# Nanobody substitutions against a BppU N-terminal domain-containing protein

The target is a BppU N-terminal domain-containing protein from Halobacteria.

Target sequence: MCESFYLKSGDTAPVLEAVLLDENGESIDLNDAEVQFRLQEPRGGSPVLNDAATSFDANGGIVRYSWSEDEISELTGRFRADFIVDYPDGSQETFPNDGFHDVIITD

Starting nanobody, numbered sequentially along the chain: QLQLVESGGGLVQAGGSLRLSCTASGSTYLMGWFRQGPGKEREFVAYINLRSGKIYYADSVKGRFTISRDNAKNTLYLQMNSLKSEDTAVYYCAATLEYYQQNLVWGKGTRVTVSS

Co-folded model of the target and the binder:
């Protein structure tokens, strides 16, 4: 089951925060990695947002995204969110590995 | 459903030690500690994967802080040694229930003040 985050359009106080886990359920080492946050409509297509994560804790695999009012004030409905990690060896992973976070934005 | 209750916070002099406790009301998968210092974002301190036994520490605390567990009491401990003023924070117990969950459940926090 995908995790769900609920927001009101225009609200910036909620921080989207997640622990990134590999296929074995162990936390991801984010040292020297780059992390992007991506928001998409449910049916795919170009991302609605694709920005750097606001902050992360590398040893714990914790990532965060804080919304700006401009970003969220024009969005309503259900979206898919994930985090994209670019590792120092050039490889890339998307989290969650087998799904997405639901982001539900209401008026 | 899951409740996390911290204890053990207090005032301690720099260089001193303190032991925090967190008791969980049910089963957890990842369990550990975050902290929030004055005017700062909440940051990861340490946690254990209770299934694998692997322990993760933030660089700022590695070598000074140690996680241990008392399975009989369903309690996690954070032994904090060589405390510094920058360790002053509200310390939160945090946990996930399942291996696939990335969302954390939080305790109310316990305050630690390290005086110079």

Every structure here, and every verdict on whether binding rises or falls, is computed rather than measured.

## Y56W and Y99H

The binder's Y56 hydrogen-bonds to target E26 and the backbone of S27, while its Y99 only grazes target L21 and G25. What do Y56W and Y99H do to the interaction?

Result: They are predicted to loosen it, so the starting design remains the current lead. The mutant has no reliable pose. Losing the Y56 hydroxyl may cost a hydrogen bond, but either substitution could be responsible.

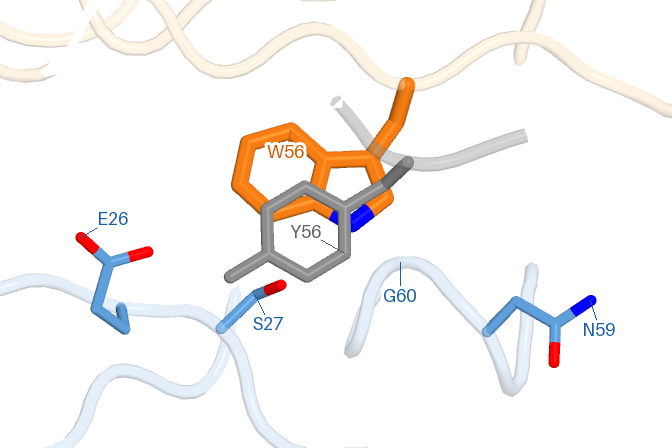
Y56W near target E26, S27, N59 and G60, with the old side chain gray, the new one orange and target residues blue. Each close-up shows one of several predicted models, with close polar atoms joined by dashes; the text follows the consensus of the predictions, so the two can differ.

## R51K and Q102P

Binder R51 makes no lasting contact. Binder Q102 hydrogen-bonds through its backbone to target E3 and V19, and rests against V19 and L20. Suppose we introduce R51K and Q102P: what happens to binding?

Result: Predicted binding decreases, and the current lead stands. The mutant's placement is uncertain. Proline lacks an amide hydrogen and restricts the backbone, which may disturb a loop that binds through its main chain.

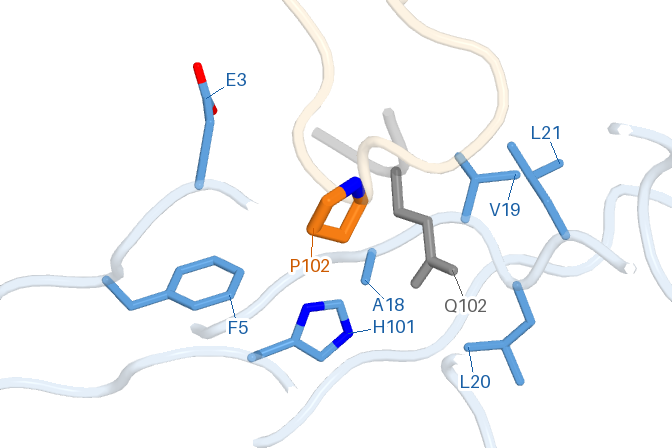
Q102P with target E3, V19 and L20.

## Y47M, Q101N and L104V

Binder Y47 lies against target S27 and G60 and hydrogen-bonds to both. Binder Q101 brushes target E3 and L21, and binder L104 leans on target V19. Should the combination of Y47M, Q101N and L104V be avoided?

Result: Yes, modelled binding drops sharply, and none is kept. No clear pose emerges, but methionine cannot reproduce tyrosine's hydroxyl bonds, and the shorter valine may fall short of target V19.

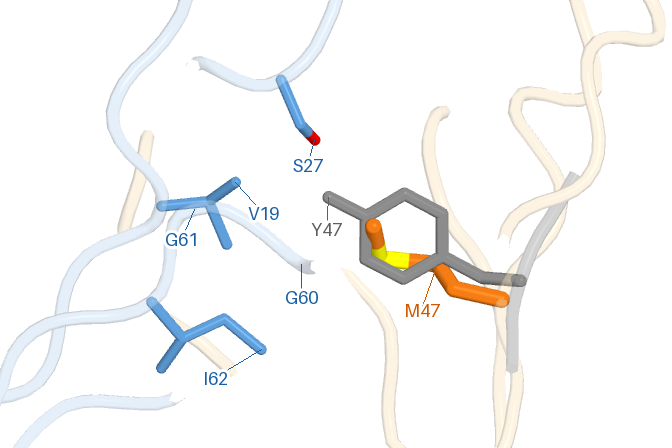
Y47M with target V19, S27, G60 and I62.

## N49E, Y99F and L104F

Binder N49 hydrogen-bonds to target E26 and the backbone of G25. The binder's Y99 skims target L21 and G25, and its L104 touches target V19. In which direction do N49E, Y99F and L104F move binding?

Result: Steeply downward in the prediction, so the current lead is unchanged. A new negative charge beside target E26 is a suspect, although without a dependable pose the three effects cannot be separated.

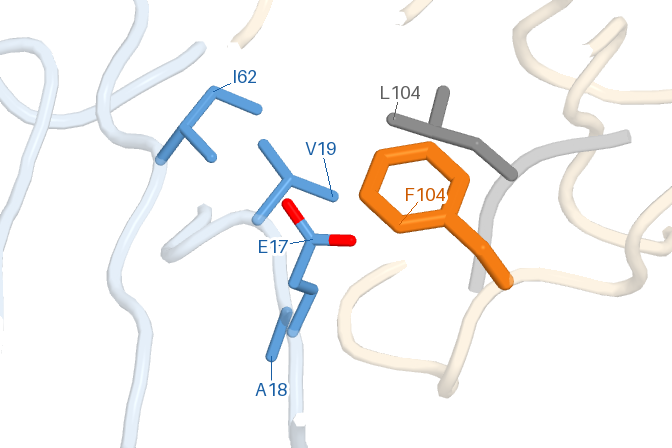
L104F with target E17, A18, V19 and I62.

## N49E

Now only binder N49, the partner of target G25 and E26, changes. Does N49E leave binding intact?

Result: No, it is predicted to impair binding and is dropped. The pose is unresolved, but glutamate probably repels target E26 and cannot donate hydrogen bonds as asparagine does. The loss is smaller than in the preceding triple mutant.

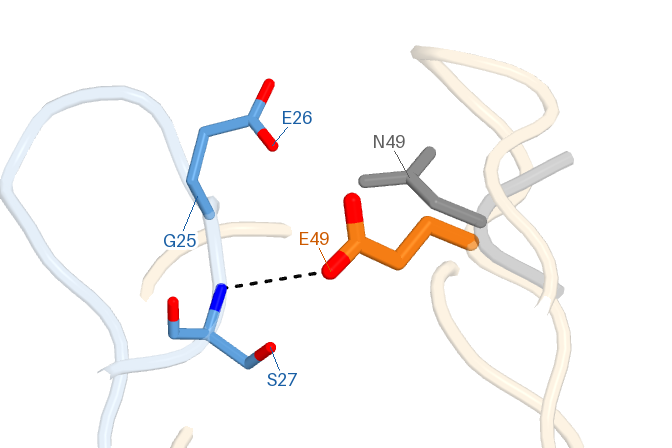
N49E with target G25, E26 and S27.

## Y56T and Q102W

Binder Y56 bonds to target E26 and S27, and binder Q102 lies along target E3, V19 and L20. How do Y56T and Q102W affect the interaction?

Result: They loosen the computed interaction greatly, and neither is retained. With no trustworthy structure, we can only infer that threonine is too short to replace tyrosine, or tryptophan too bulky for its site.

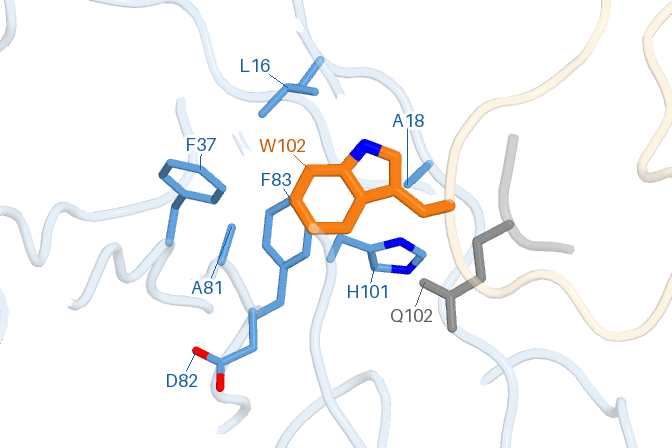
Q102W with target L16, A18, F37, F83 and H101.

## Y47V, K54S and Y56G

The binder's Y47 and Y56 together hold target E26, S27 and G60, while its K54 scarcely reaches target E26. What happens if we introduce Y47V, K54S and Y56G?

Result: Expected binding decreases markedly, and the starting design is still the current lead. The mutant cannot be placed reliably. Removing both tyrosines plausibly strips this patch of packing surface and hydrogen bonds at once.

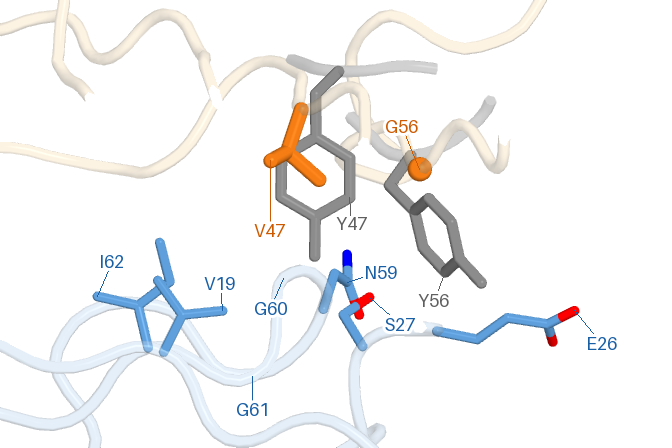
Y47V and Y56G with target E26, S27, N59 and G60.

## L104F

Binder L104 rests on V19, in a strand of the target. Should L104F on its own be avoided?

Result: No, it boosts predicted binding, and this mutant becomes the current lead. Binder F104 keeps the contact with target V19 and also reaches I62, so the larger ring appears to bridge two hydrophobic side chains. Its earlier pairing with N49E and Y99F shows how a poor combination can conceal a useful substitution.

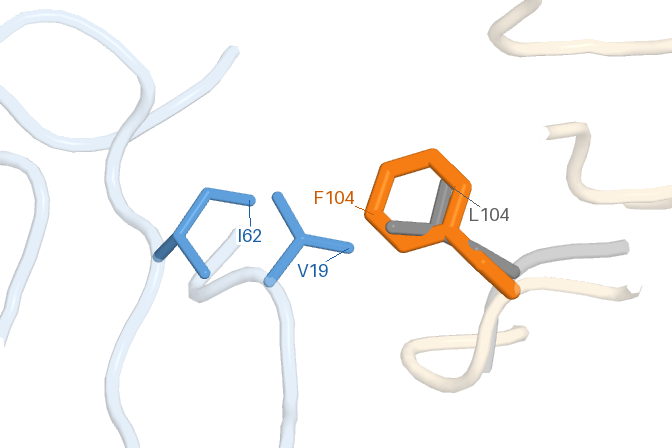
L104F with target V19 and I62.

## Y56H, Y99I and Q101V

In the current lead, Y56 bonds to target E26 and S27, Y99 grazes target L21, and Q101 sits against target E3. Which way does binding go with Y56H, Y99I and Q101V?

Result: Downward: modelled binding deteriorates severely, and all three are discarded. Binder V101 finds a largely hydrophobic patch including target V19, L20 and F95, while binder I99 stays peripheral. However, the pose shifts, binder H56 bonds to target S27 but not E26, and binder E41 and F44 lose hydrogen bonds to target S55 and D57. The new packing apparently cannot compensate.

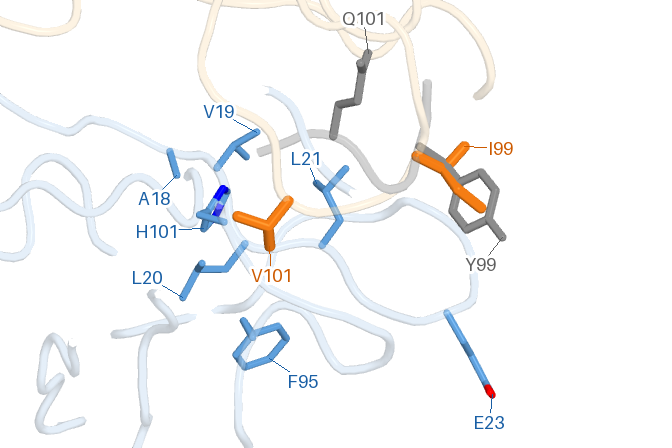
Q101V and Y99I with target V19, L20, L21 and F95, with the old binder laid onto the new pose.

## N103I

Binder N103 now hydrogen-bonds to target E3 through both backbone and side chain, and touches target F5. Does binding survive N103I unharmed?

Result: No, predicted binding weakens, so the L104F mutant remains the current lead. Binder I103 meets target L16 and H101 but gives up the bonds to E3, and those to target S55 and D57 also disappear. In this setting, the hydrophobic gain seems not to repay the polar losses.

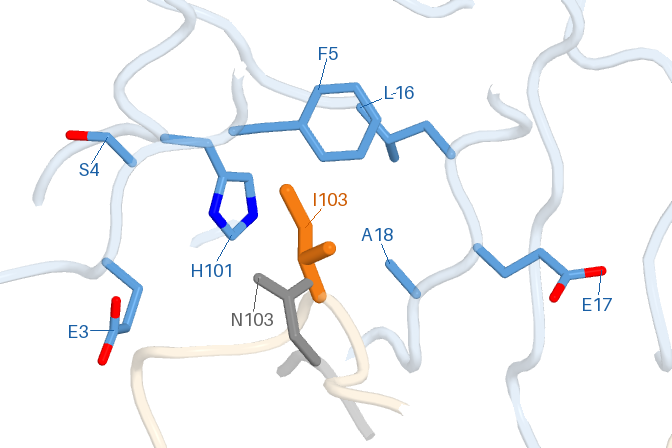
N103I with target E3, F5, L16 and H101.

## Q101H, Q102P and N103F

Binder Q101, Q102 and N103 all contact target E3, and Q102 also lies against target V19, P96 and H101. What do Q101H, Q102P and N103F do to the interaction?

Result: They are expected to loosen it and are not carried forward. The new histidine bonds to the backbone of target E3, the proline retains a backbone bond with target V19, and the phenylalanine covers target L16, A18 and H101. Binder positions 102 and 103 both lose their hydrogen bonds to target E3, which may contribute.

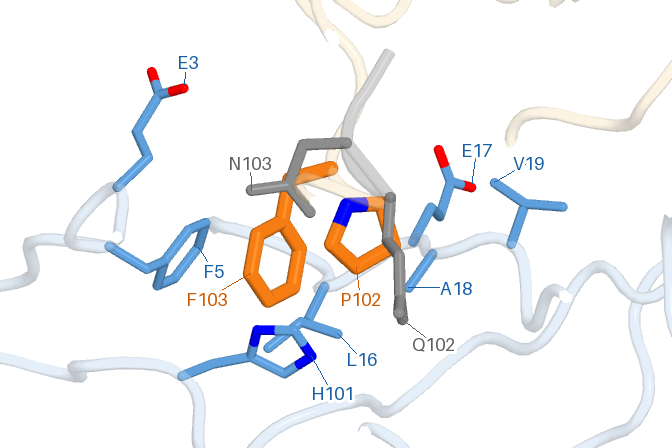
Q102P and N103F with target E3, L16, A18, V19 and H101.

## L30V

Binder L30 presses against target V19. If we shorten it with L30V, what happens to binding?

Result: Computed binding decreases, and the current lead holds. Valine still touches target V19, so the local contact does not explain the loss. Elsewhere, hydrogen bonds to target G25, S55 and D57 vanish, suggesting that the binder settles a little differently.

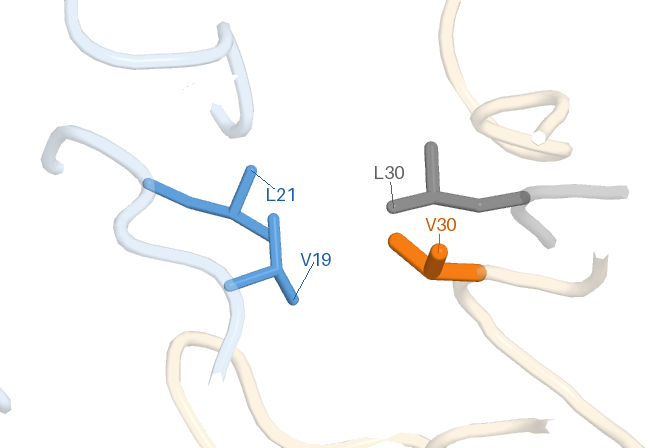
L30V with target V19 and L21.

## K54D, N103E and F104S

The binder's K54 lies at the edge of target E26, its N103 bonds to target E3, and its F104 spans target V19 and I62. Should we steer clear of K54D, N103E and F104S together?

Result: Yes, predicted binding plunges, and the mutant is set aside. No convincing pose is available. Both new carboxylates would sit near target glutamates, and serine removes the hydrophobic bridge, so all three may contribute.

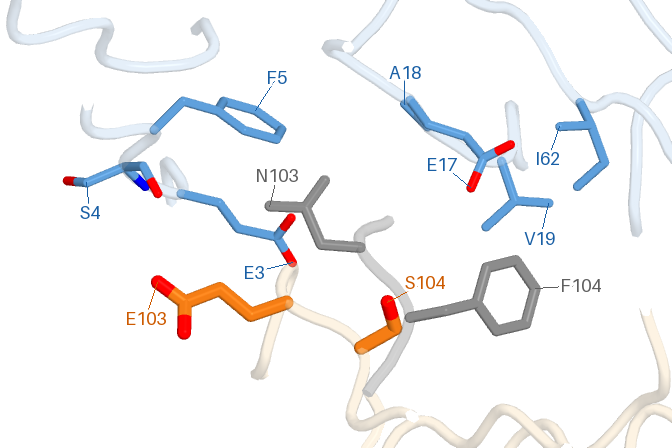
N103E and F104S with target E3, V19 and I62, with the mutant laid onto the earlier design's pose.

## K54H and N103V

Again, binder K54 only brushes target E26, while binder N103 engages target E3 and F5. In which direction do K54H and N103V take binding?

Result: Downward, by the prediction, so neither is kept. Binder H54 gains a hydrogen bond to target E26, but binder V103 touches only target H101. Giving up the bonds to target E3 for so little packing is a plausible cause.

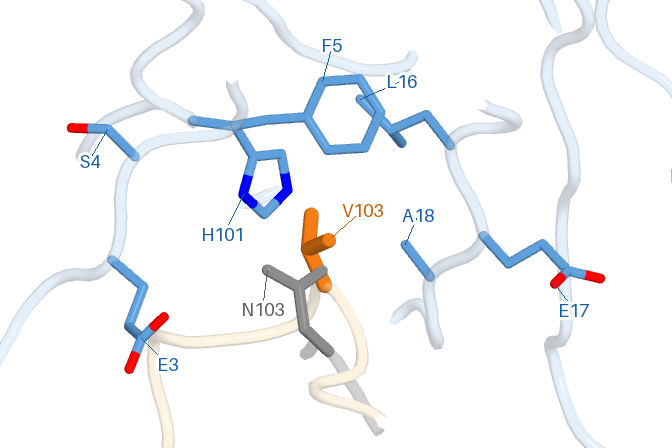
N103V with target E3, F5 and H101.

## L30V, E98S and N103I

The binder's L30 touches target V19, its E98 has no stable partner, and its N103 holds target E3 and F5. Do L30V, E98S and N103I together leave binding intact?

Result: Yes, and they are predicted to improve it. All three join L104F in the current lead. Binder V30 stays on target V19, binder I103 nestles among target F5, L16 and H101, and binder S98 makes no steady contact.

L30V and N103I are each unfavorable alone, so context matters. Here isoleucine reaches target F5, which it misses in the single mutant. Removing a negative charge may also ease the approach to this acidic target or reshape the loop, but E98S is never tested alone and cannot take sole credit.

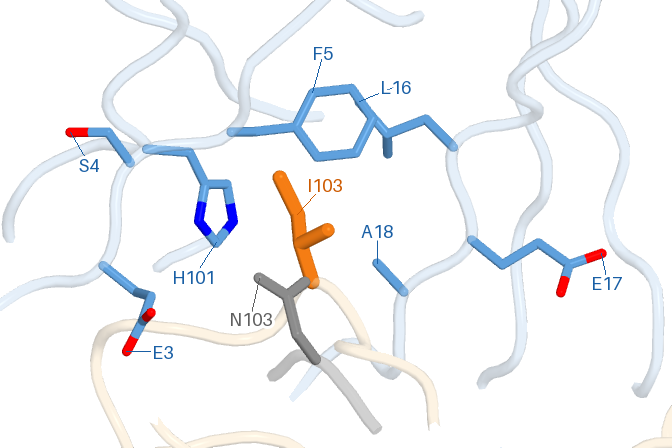
N103I with target E3, F5, L16 and H101.

## Y99K and F104W

In the current lead, Y99 contacts target L21, D22 and G25, bonding to the D22 backbone. Binder F104 pairs its backbone with that of target E17 and covers E17, A18, V19 and I62. What do Y99K and F104W do to the interaction?

Result: They tighten the modelled interaction greatly, and both are kept. Binder K99 bonds to the backbone of target E23 and touches G25, while binder W104 retains all of phenylalanine's partners. Binder K54 gains a salt bridge to target E26, and binder V30 moves from target V19 to L21. Lysine probably suits this acidic target loop, and tryptophan may bury more of the strand surface, though their shares are unknown.

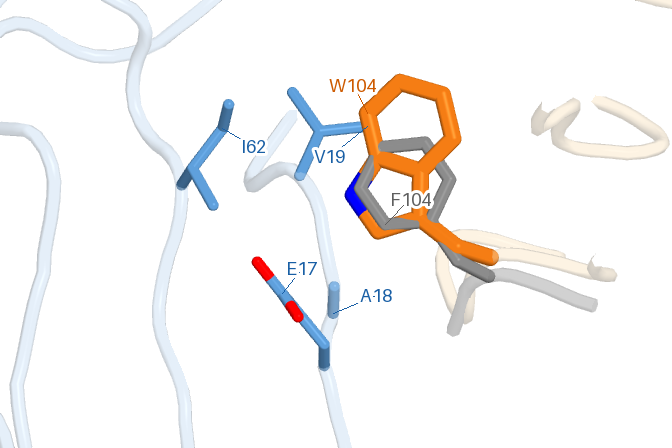
F104W with target E17, A18, V19 and I62.

## The resulting design

The best design overall carries L30V, E98S, Y99K, N103I and L104W relative to the start, and is predicted to bind far better, with a confidently modelled interface.

Final sequence: QLQLVESGGGLVQAGGSLRLSCTASGSTYVMGWFRQGPGKEREFVAYINLRSGKIYYADSVKGRFTISRDNAKNTLYLQMNSLKSEDTAVYYCAATLSKYQQIWVWGKGTRVTVSS

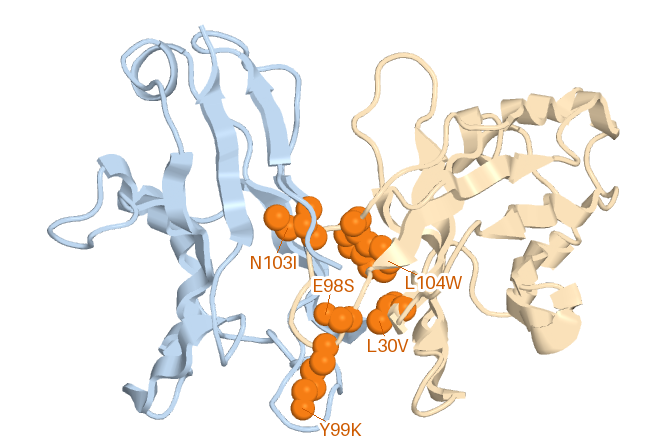
The whole final complex, with the target pale blue, the binder pale orange and side chains that differ from the start as orange spheres.

## What does this target want from a binder?

The predictions favor a large aromatic side chain at binder position 104, lying across target V19 and I62. Phenylalanine helps on its own, and tryptophan does better still when paired with Y99K. Next door, isoleucine at 103 fits target F5, L16 and H101, but is favored only in the company of L30V and E98S. Binder Q102, whose backbone pairs with target V19, is best retained: mutants containing proline or tryptophan there all fare worse.

Around the target's acidic loop from D22 to S27, the predictions favor hydrogen-bond donors and positive charge, supplied by binder N49, S52, K54 and K99. They also favor keeping binder Y47, which bonds to target S27 and G60, and binder Y56, which ends up against target G60. Every mutant replacing either tyrosine loses ground, although each carries other substitutions too.

The predictions argue against new acidic side chains near target glutamates, most clearly at binder position 49, and against combinations that shrink binder positions 47, 56 or 104.